Student: The target is the acetolactate synthase small subunit: MRHIISALVENRPGVLAKIAALVRARGYNIDSLSVGETDDPTISRMTFAVIGDDRILEQVTKQLNRLIDVIKVLDFTDRDYVERELVLAKIACPPGHRGQIIELMDVFRGRICDLGPSSVTVEATGDEKKIEALIELLRPFGIKEIARTGLVALLRGDPKDRNGASRGVRARKSAPPPVAPGTSPADSGDAGAPLA

The starting minibinder is: SNNFEDLSDAEIEETLRVILAGYKRILRLARENPGRDVELEVVAKLARGRVAAIVFEIDRDGGLSAKIEVLPERDLERYRERRRQ

Modelled complex:
Amino acid sequence: MRHIISALVENRPGVLAKIAALVRARGYNIDSLSVGETDDPTISRMTFAVIGDDRILEQVTKQLNRLIDVIKVLDFTDRDYVERELVLAKIACPPGHRGQIIELMDVFRGRICDLGPSSVTVEATGDEKKIEALIELLRPFGIKEIARTGLVALLRGDPKDRNGASRGVRARKSAPPPVAPGTSPADSGDAGAPLA
Amino acid sequence: SNNFEDLSDAEIEETLRVILAGYKRILRLARENPGRDVELEVVAKLARGRVAAIVFEIDRDGGLSAKIEVLPERDLERYRERRRQ
Repeated sequence: MRHIISALVENRPGVLAKIAALVRARGYNIDSLSVGETDDPTISRMTFAVIGDDRILEQVTKQLNRLIDVIKVLDFTDRDYVERELVLAKIACPPGHRGQIIELMDVFRGRICDLGPSSVTVEATGDEKKIEALIELLRPFGIKEIARTGLVALLRGDPKDRNGASRGVRARKSAPPPVAPGTSPADSGDAGAPLA
Repeated sequence: SNNFEDLSDAEIEETLRVILAGYKRILRLARENPGRDVELEVVAKLARGRVAAIVFEIDRDGGLSAKIEVLPERDLERYRERRRQ
């Protein structure tokens, strides 16, 4: 069974390692992991694609929610969501194949990022099925190397089960302190000073 | 085995031609059958009595999958029967 878990976490050293270790310790195989800052640079979103038991997933979700650095955890398995992944692939490209690879990328709405003497590097984005289909169709050319970001995902629409409470961000320990007007990074020195 | 590393440049070019034509066809089938699962098999003839069988699927939600297998042409009907289970 494959699950997508989305976690909003405090953007602090060691938080990512702690969360990944907890997910692994509960017997899940992590199929993919992506991490990035939200529009608030003090908060990151982690997206896990994991293989495991539904019962174990419920336990892991509850345990993640108890961590002080974890703001919110959602299991997307039975939810309506948008998912995307980016792949870069370096493909063997002898003379005569270049045009066909370009046409294949056009069909997948991908791009050529680099042309080498005996290779091309291609980029595509899409859901898991699209990315896997592209990789399968690229195999006849010879894949020299590949890099995948892993999935990112967001729930579609406005989730109804968490109205107001989920969107009313509770002040946690990590909430940034208010910053006095007129204090800017340039005025107060180094870029490490927090702003609210 | 059906390792793609055994294919000549001409066989790869033929397989690509068949893949591209097949993909365009299944996109048309999906547009003509909204909200339904669609499947298309295309076959490229290869040397030494082999074929590359490519199966495209687009599910009702628009999810594309593809599989490709190189096999002896004499085994193609058995391969189709395995898929129908």

Tutor: Every structure and every effect on binding here is computed rather than measured.

Student: Take Leu16Met, in the binder's first helix. Would you predict a stronger or weaker binder?

Tutor: The starting design cannot be placed reliably, so Leu16's contacts are unknown. The variant is predicted to be stronger and becomes the reference, the design that swaps build on. Met16 rests against target Gln100, Leu104 and Phe141, where its flexible chain may fit better than branched leucine.

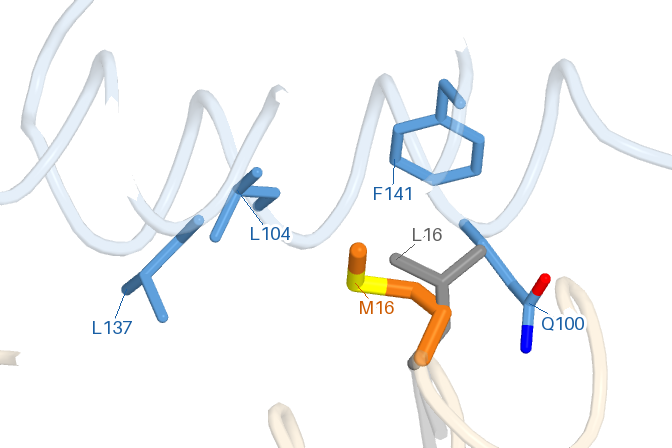
Leu16Met near target Gln100, Leu104, Leu137 and Phe141, with the old side chain gray, the new one orange and target residues blue. Only one of the repeated predictions is pictured each time, with dashes for its possible hydrogen bonds; a bond that most other predictions lack is treated as absent in the text.

Student: Binder Leu20 touches target Gln100, Glu103 and Leu104, while Phe56, on strand two, meets target Leu137. Would Leu20Phe + Phe56Leu hold on more firmly?

Tutor: No, far less firmly in the prediction, with no dependable binding arrangement. A ring at 20 may crowd the target, or shrinking 56 may remove support; either swap could be responsible.

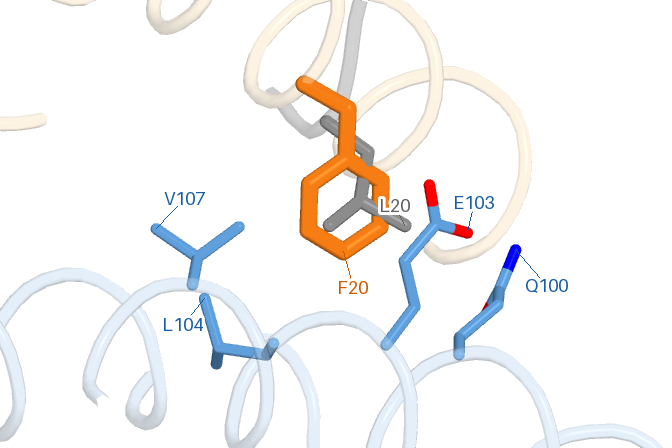
Leu20Phe beside target Gln100, Glu103, Leu104 and Val107.

Student: On the binder's third strand, Leu64 touches target Phe108 and Ala133. Ile68 lies against target Glu136, Leu137 and Pro140, with a backbone hydrogen bond to Glu136. Where does Leu64Asp + Ile68Tyr stand?

Tutor: Far behind the reference in predicted binding, and its placement is uncertain. Burying a charge at 64 is probably costly, though tyrosine's bulk could also interfere.

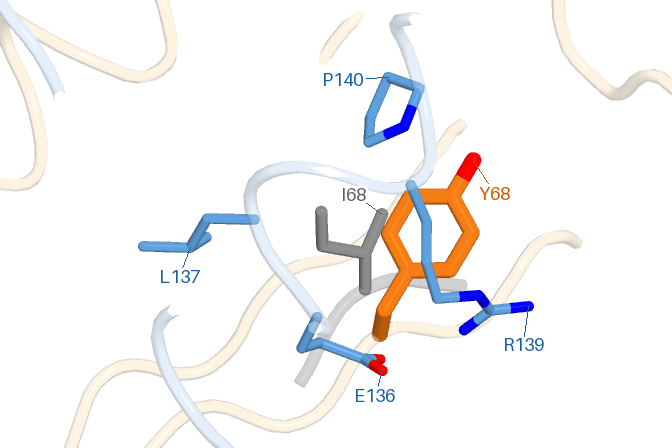
Ile68Tyr overlaid on the reference pose, near target Glu136, Leu137, Arg139 and Pro140.

Student: In the binder's first helix, Glu13 touches target His97 and has a backbone hydrogen bond to Gln100; Ile19 meets target Leu137. If I order Glu13Ser + Ile19Ala, should I expect better or worse binding?

Tutor: Better; predicted binding improves, and both swaps carry forward. Ser13 keeps the bond but leaves His97, and Ala19 only grazes Leu137. Binder Asp9 gains packing and a backbone hydrogen bond with His97, while Met16 trades Gln100 for Leu137. Smaller side chains may let the helix settle differently.

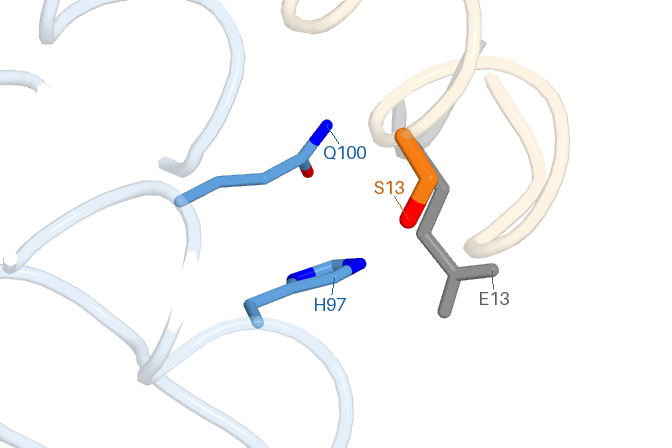
Glu13Ser beside target His97 and Gln100.

Student: Besides Asp9's hold on His97, binder Asp59 on strand two forms a salt bridge with target Lys129. Is Asp9Ala + Asp59Gln stronger or weaker?

Tutor: Weaker, as modelled. Ala9 keeps the backbone bond but loses the packing, and Gln59 offers Lys129 a neutral hydrogen bond. Losing the charge pair plausibly matters, although its effect isn't isolated.

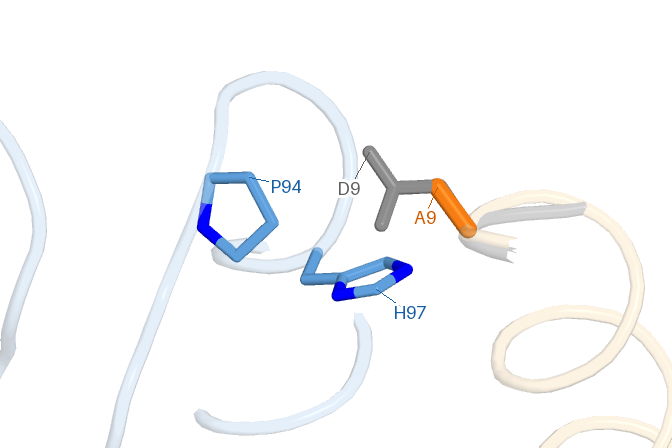
Asp9Ala beside target Pro94 and His97.

Student: Binder Ser13 has just its backbone bond to target Gln100. Would Ser13Asp grip more firmly?

Tutor: No, the predicted grip is far weaker. Asp13 keeps that bond and adds packing against Gln100, but binder Asp9 loses its backbone bond to target His97. Considering the earlier glutamate too, this spot may suit a small, neutral residue better than an acid.

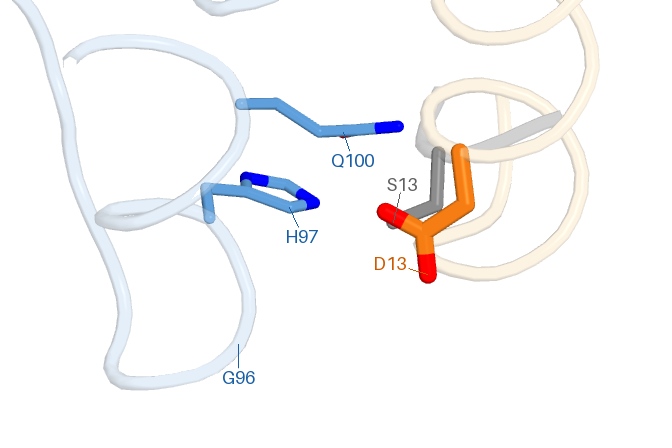
Ser13Asp near target Gly96, His97 and Gln100.

Student: Along the binder helix, Asp9 sits against target His97, and Tyr23 against target Val107 and Phe108. Where does Asp9Pro + Tyr23His rank?

Tutor: About level in predicted binding, so the reference stays. Pro9 retains only the backbone bond, and His23 touches only Val107. The contacts don't explain why these losses cost so little.

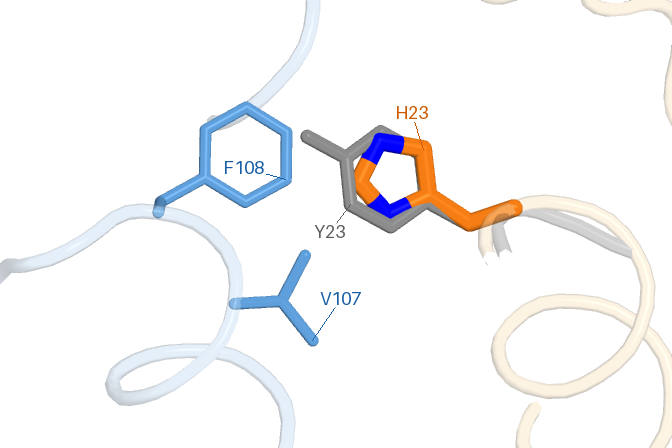
Tyr23His beside target Val107 and Phe108.

Student: Binder loop residue Phe4 covers target Arg139 and Pro140, helical Ile12 meets target His97, Pro140 and Phe141, and Ile68 lies on target Glu136, Leu137 and Pro140. Should Phe4Asn + Ile12Thr + Ile68Met bind better or worse?

Tutor: Much worse; computed binding drops sharply. Asn4 and Thr12 keep the same neighbors. Met68 keeps the backbone bond but packs only against Pro140. Binder Ala66 loses target Leu137, while Met16 regains target Gln100. Greater polarity and poorer strand packing could both contribute.

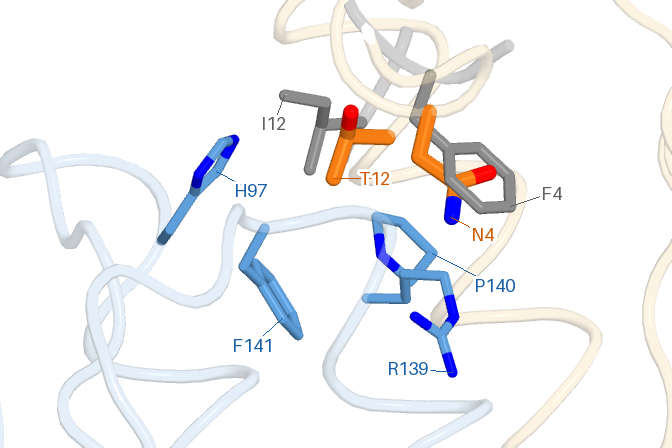
Ile12Thr and Phe4Asn near target His97, Arg139, Pro140 and Phe141.

Student: Binder Ile12 still meets target His97, Pro140 and Phe141, and Tyr23 meets target Val107 and Phe108. Would you call Ile12Val + Tyr23Met stronger or weaker?

Tutor: Stronger by prediction, making it the new reference. Both positions keep their partners, while binder Met16 loses target Leu137, and binder Leu64 and Ala66 lose target Ala133. The smaller nonpolar side chains may fit more comfortably, but the contacts don't account for the gain.

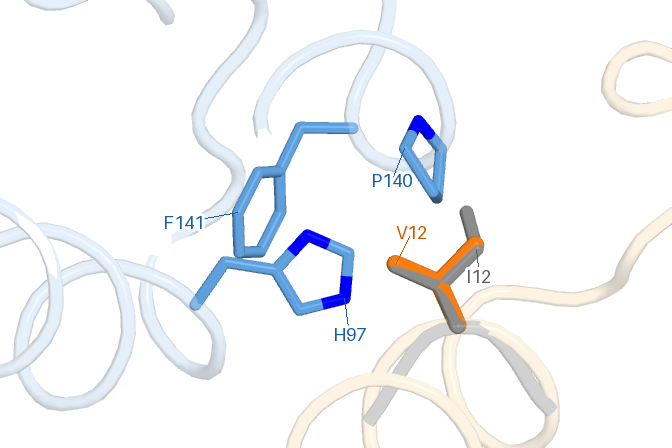
Ile12Val beside target His97, Pro140 and Phe141.

Student: Binder Asp9 now touches target Pro94 as well as His97, and Val12 has the partners just described. Would Asp9Glu + Val12Ile hold more firmly?

Tutor: No, about as firmly in the model, and the reference stands. Contacts are unchanged. Both positions seem to tolerate an extra carbon, unless the effects cancel.

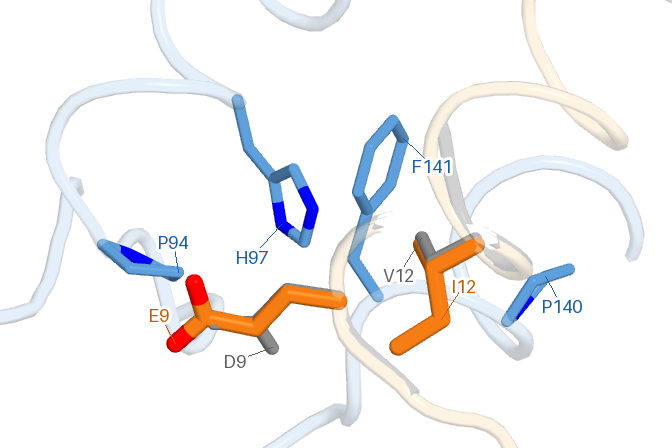
Val12Ile and Asp9Glu near target Pro94, His97, Pro140 and Phe141.

Student: Binder Met16 now lies against target Pro140 and Phe141, while Leu27, farther along the helix, just brushes target Val107. Where does Met16Val + Leu27Trp stand?

Tutor: Level with the reference in predicted binding, so neither swap is kept. Val16 touches target Gln100 and Phe141, and Trp27 reaches target Pro194 and Leu195. Binder Ser13 gains a hydrogen bond to Gln100, and Leu64 regains target Ala133. However, binder Leu20 leaves Gln100, and Lys24 loses its salt bridge to target Glu103. Gains and losses may balance.

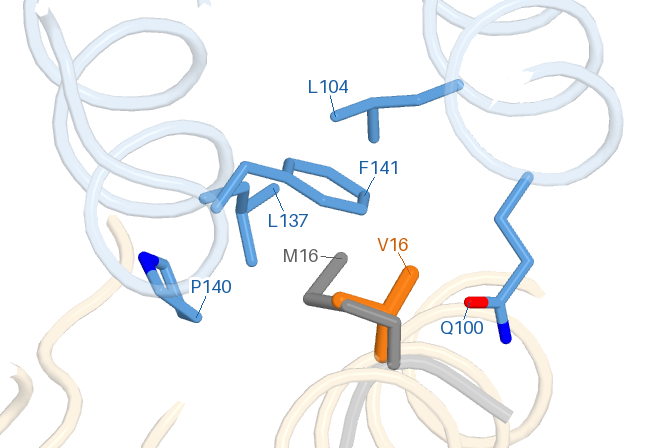
Met16Val among target Gln100, Leu104, Leu137, Pro140 and Phe141.

Student: Binder Ala66, on strand three, touches target Leu137, and Asp9 still meets target Pro94 and His97. Before I order Asp9Asn + Ala66Leu, is it better or worse?

Tutor: Worse; predicted binding drops. Asn9 preserves the contacts, and Leu66 spans target Ala133, Glu136 and Leu137. Binder Met16 and Leu64 regain Leu137 and Ala133, respectively. Yet binder Phe56 loses Leu137, Leu64 loses target Phe108, and Ser13 loses a hydrogen bond to target His97. Leucine may displace its neighbors, though the lost charge at 9 could also matter.

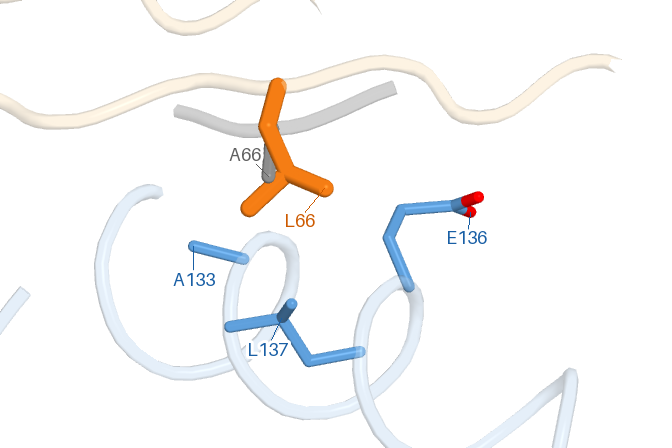
Ala66Leu beside target Ala133, Glu136 and Leu137.

Student: Binder Met23 touches target Val107 and Phe108, while Phe56 and Ala66 share target Leu137. Would Met23Leu + Phe56Tyr + Ala66Val be stronger or weaker?

Tutor: Stronger, as computed, and all three enter the reference. Leu23 touches only Val107, Tyr56 keeps Leu137, and Val66 spans target Ala133, Glu136 and Leu137. Binder Met16 and Leu64 make the same gains as in the previous step, and Ser13 again loses its His97 bond. Valine may fill the space without dislodging binder positions 56 and 64, but no swap can take sole credit.

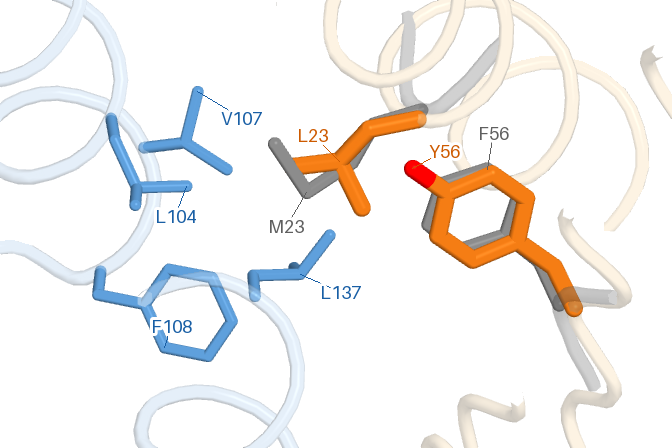
Met23Leu and Phe56Tyr near target Leu104, Val107, Phe108 and Leu137.

Student: Binder Phe4 rests on target Arg139 and Pro140. Would Phe4Tyr hold more firmly?

Tutor: No, about as firmly by prediction, so phenylalanine stays. Tyrosine meets the same residues, suggesting that the ring does the work and the hydroxyl adds little.

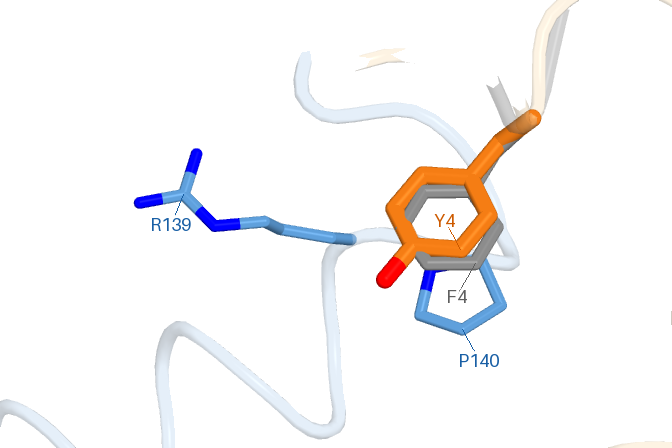
Phe4Tyr beside target Arg139 and Pro140, with the old binder overlaid on the new pose.

Student: Binder Leu20 contacts target Gln100, Glu103 and Leu104, and Leu23 contacts target Val107. Where does Leu20Ile + Leu23Asp fall?

Tutor: Far behind the reference in predicted binding, without a trustworthy placement. Aspartate probably suits nonpolar Val107 poorly, and isoleucine's branching near the backbone may also disturb the fit.

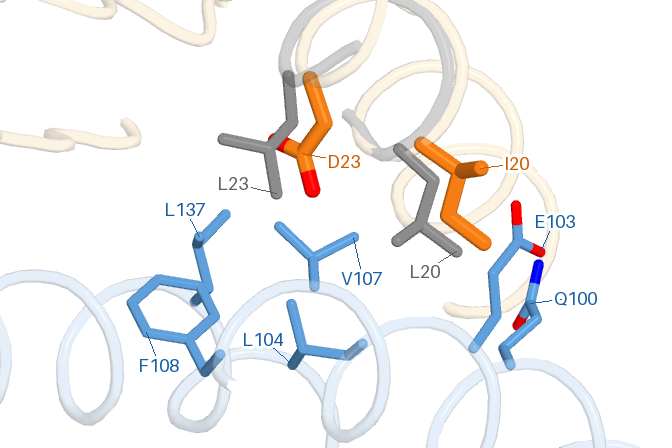
Leu20Ile + Leu23Asp overlaid on the reference pose, near target Gln100, Glu103, Leu104, Val107, Phe108 and Leu137.

Student: Which design ranks best overall?

Tutor: The one from the Met23Leu + Phe56Tyr + Ala66Val step, which also carries Ile12Val, Glu13Ser, Leu16Met and Ile19Ala. Its interface is confidently modelled, and its predicted binding is far better than the start's.

Its sequence is: SNNFEDLSDAEVSETMRVALAGLKRILRLARENPGRDVELEVVAKLARGRVAAIVYEIDRDGGLSVKIEVLPERDLERYRERRRQ

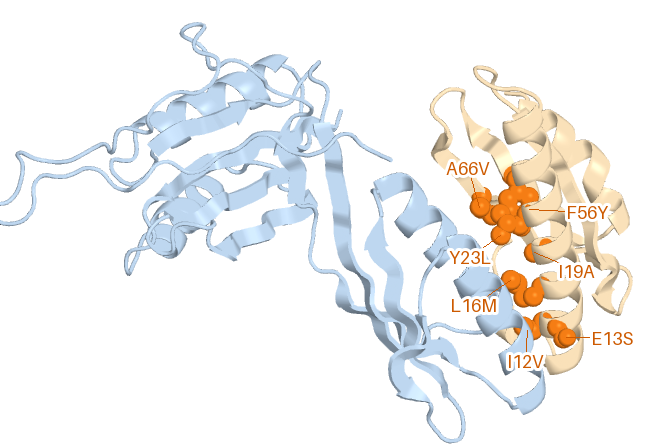
The final complex, with the target pale blue, the binder pale orange and side chains that differ from the start as orange spheres.

Student: What does this target want from a binder?

Tutor: The predictions favor a largely nonpolar face. On the binder helix, that means valine or isoleucine at 12 and methionine at 16 against target Pro140 and Phe141, with leucines at 20 and 23 against target Leu104 and Val107. On the strands, an aromatic residue at 56 joins Leu64, Val66 and Ile68 to cover target Phe108, Ala133, Glu136 and Leu137. A ring at binder position 4 covers target Arg139 and Pro140.

Around that face, the favored design pairs binder Lys24 and Asp59 with target Glu103 and Lys129, and keeps backbone hydrogen bonds at binder positions 9, 13 and 68, with a small serine at 13. The predictions argue most directly against aspartate at 13. From combined swaps, they also caution against charges at 23 and 64, polar residues at 4 and 12, leucine at 66, and replacing Leu20, Asp59 or Ile68.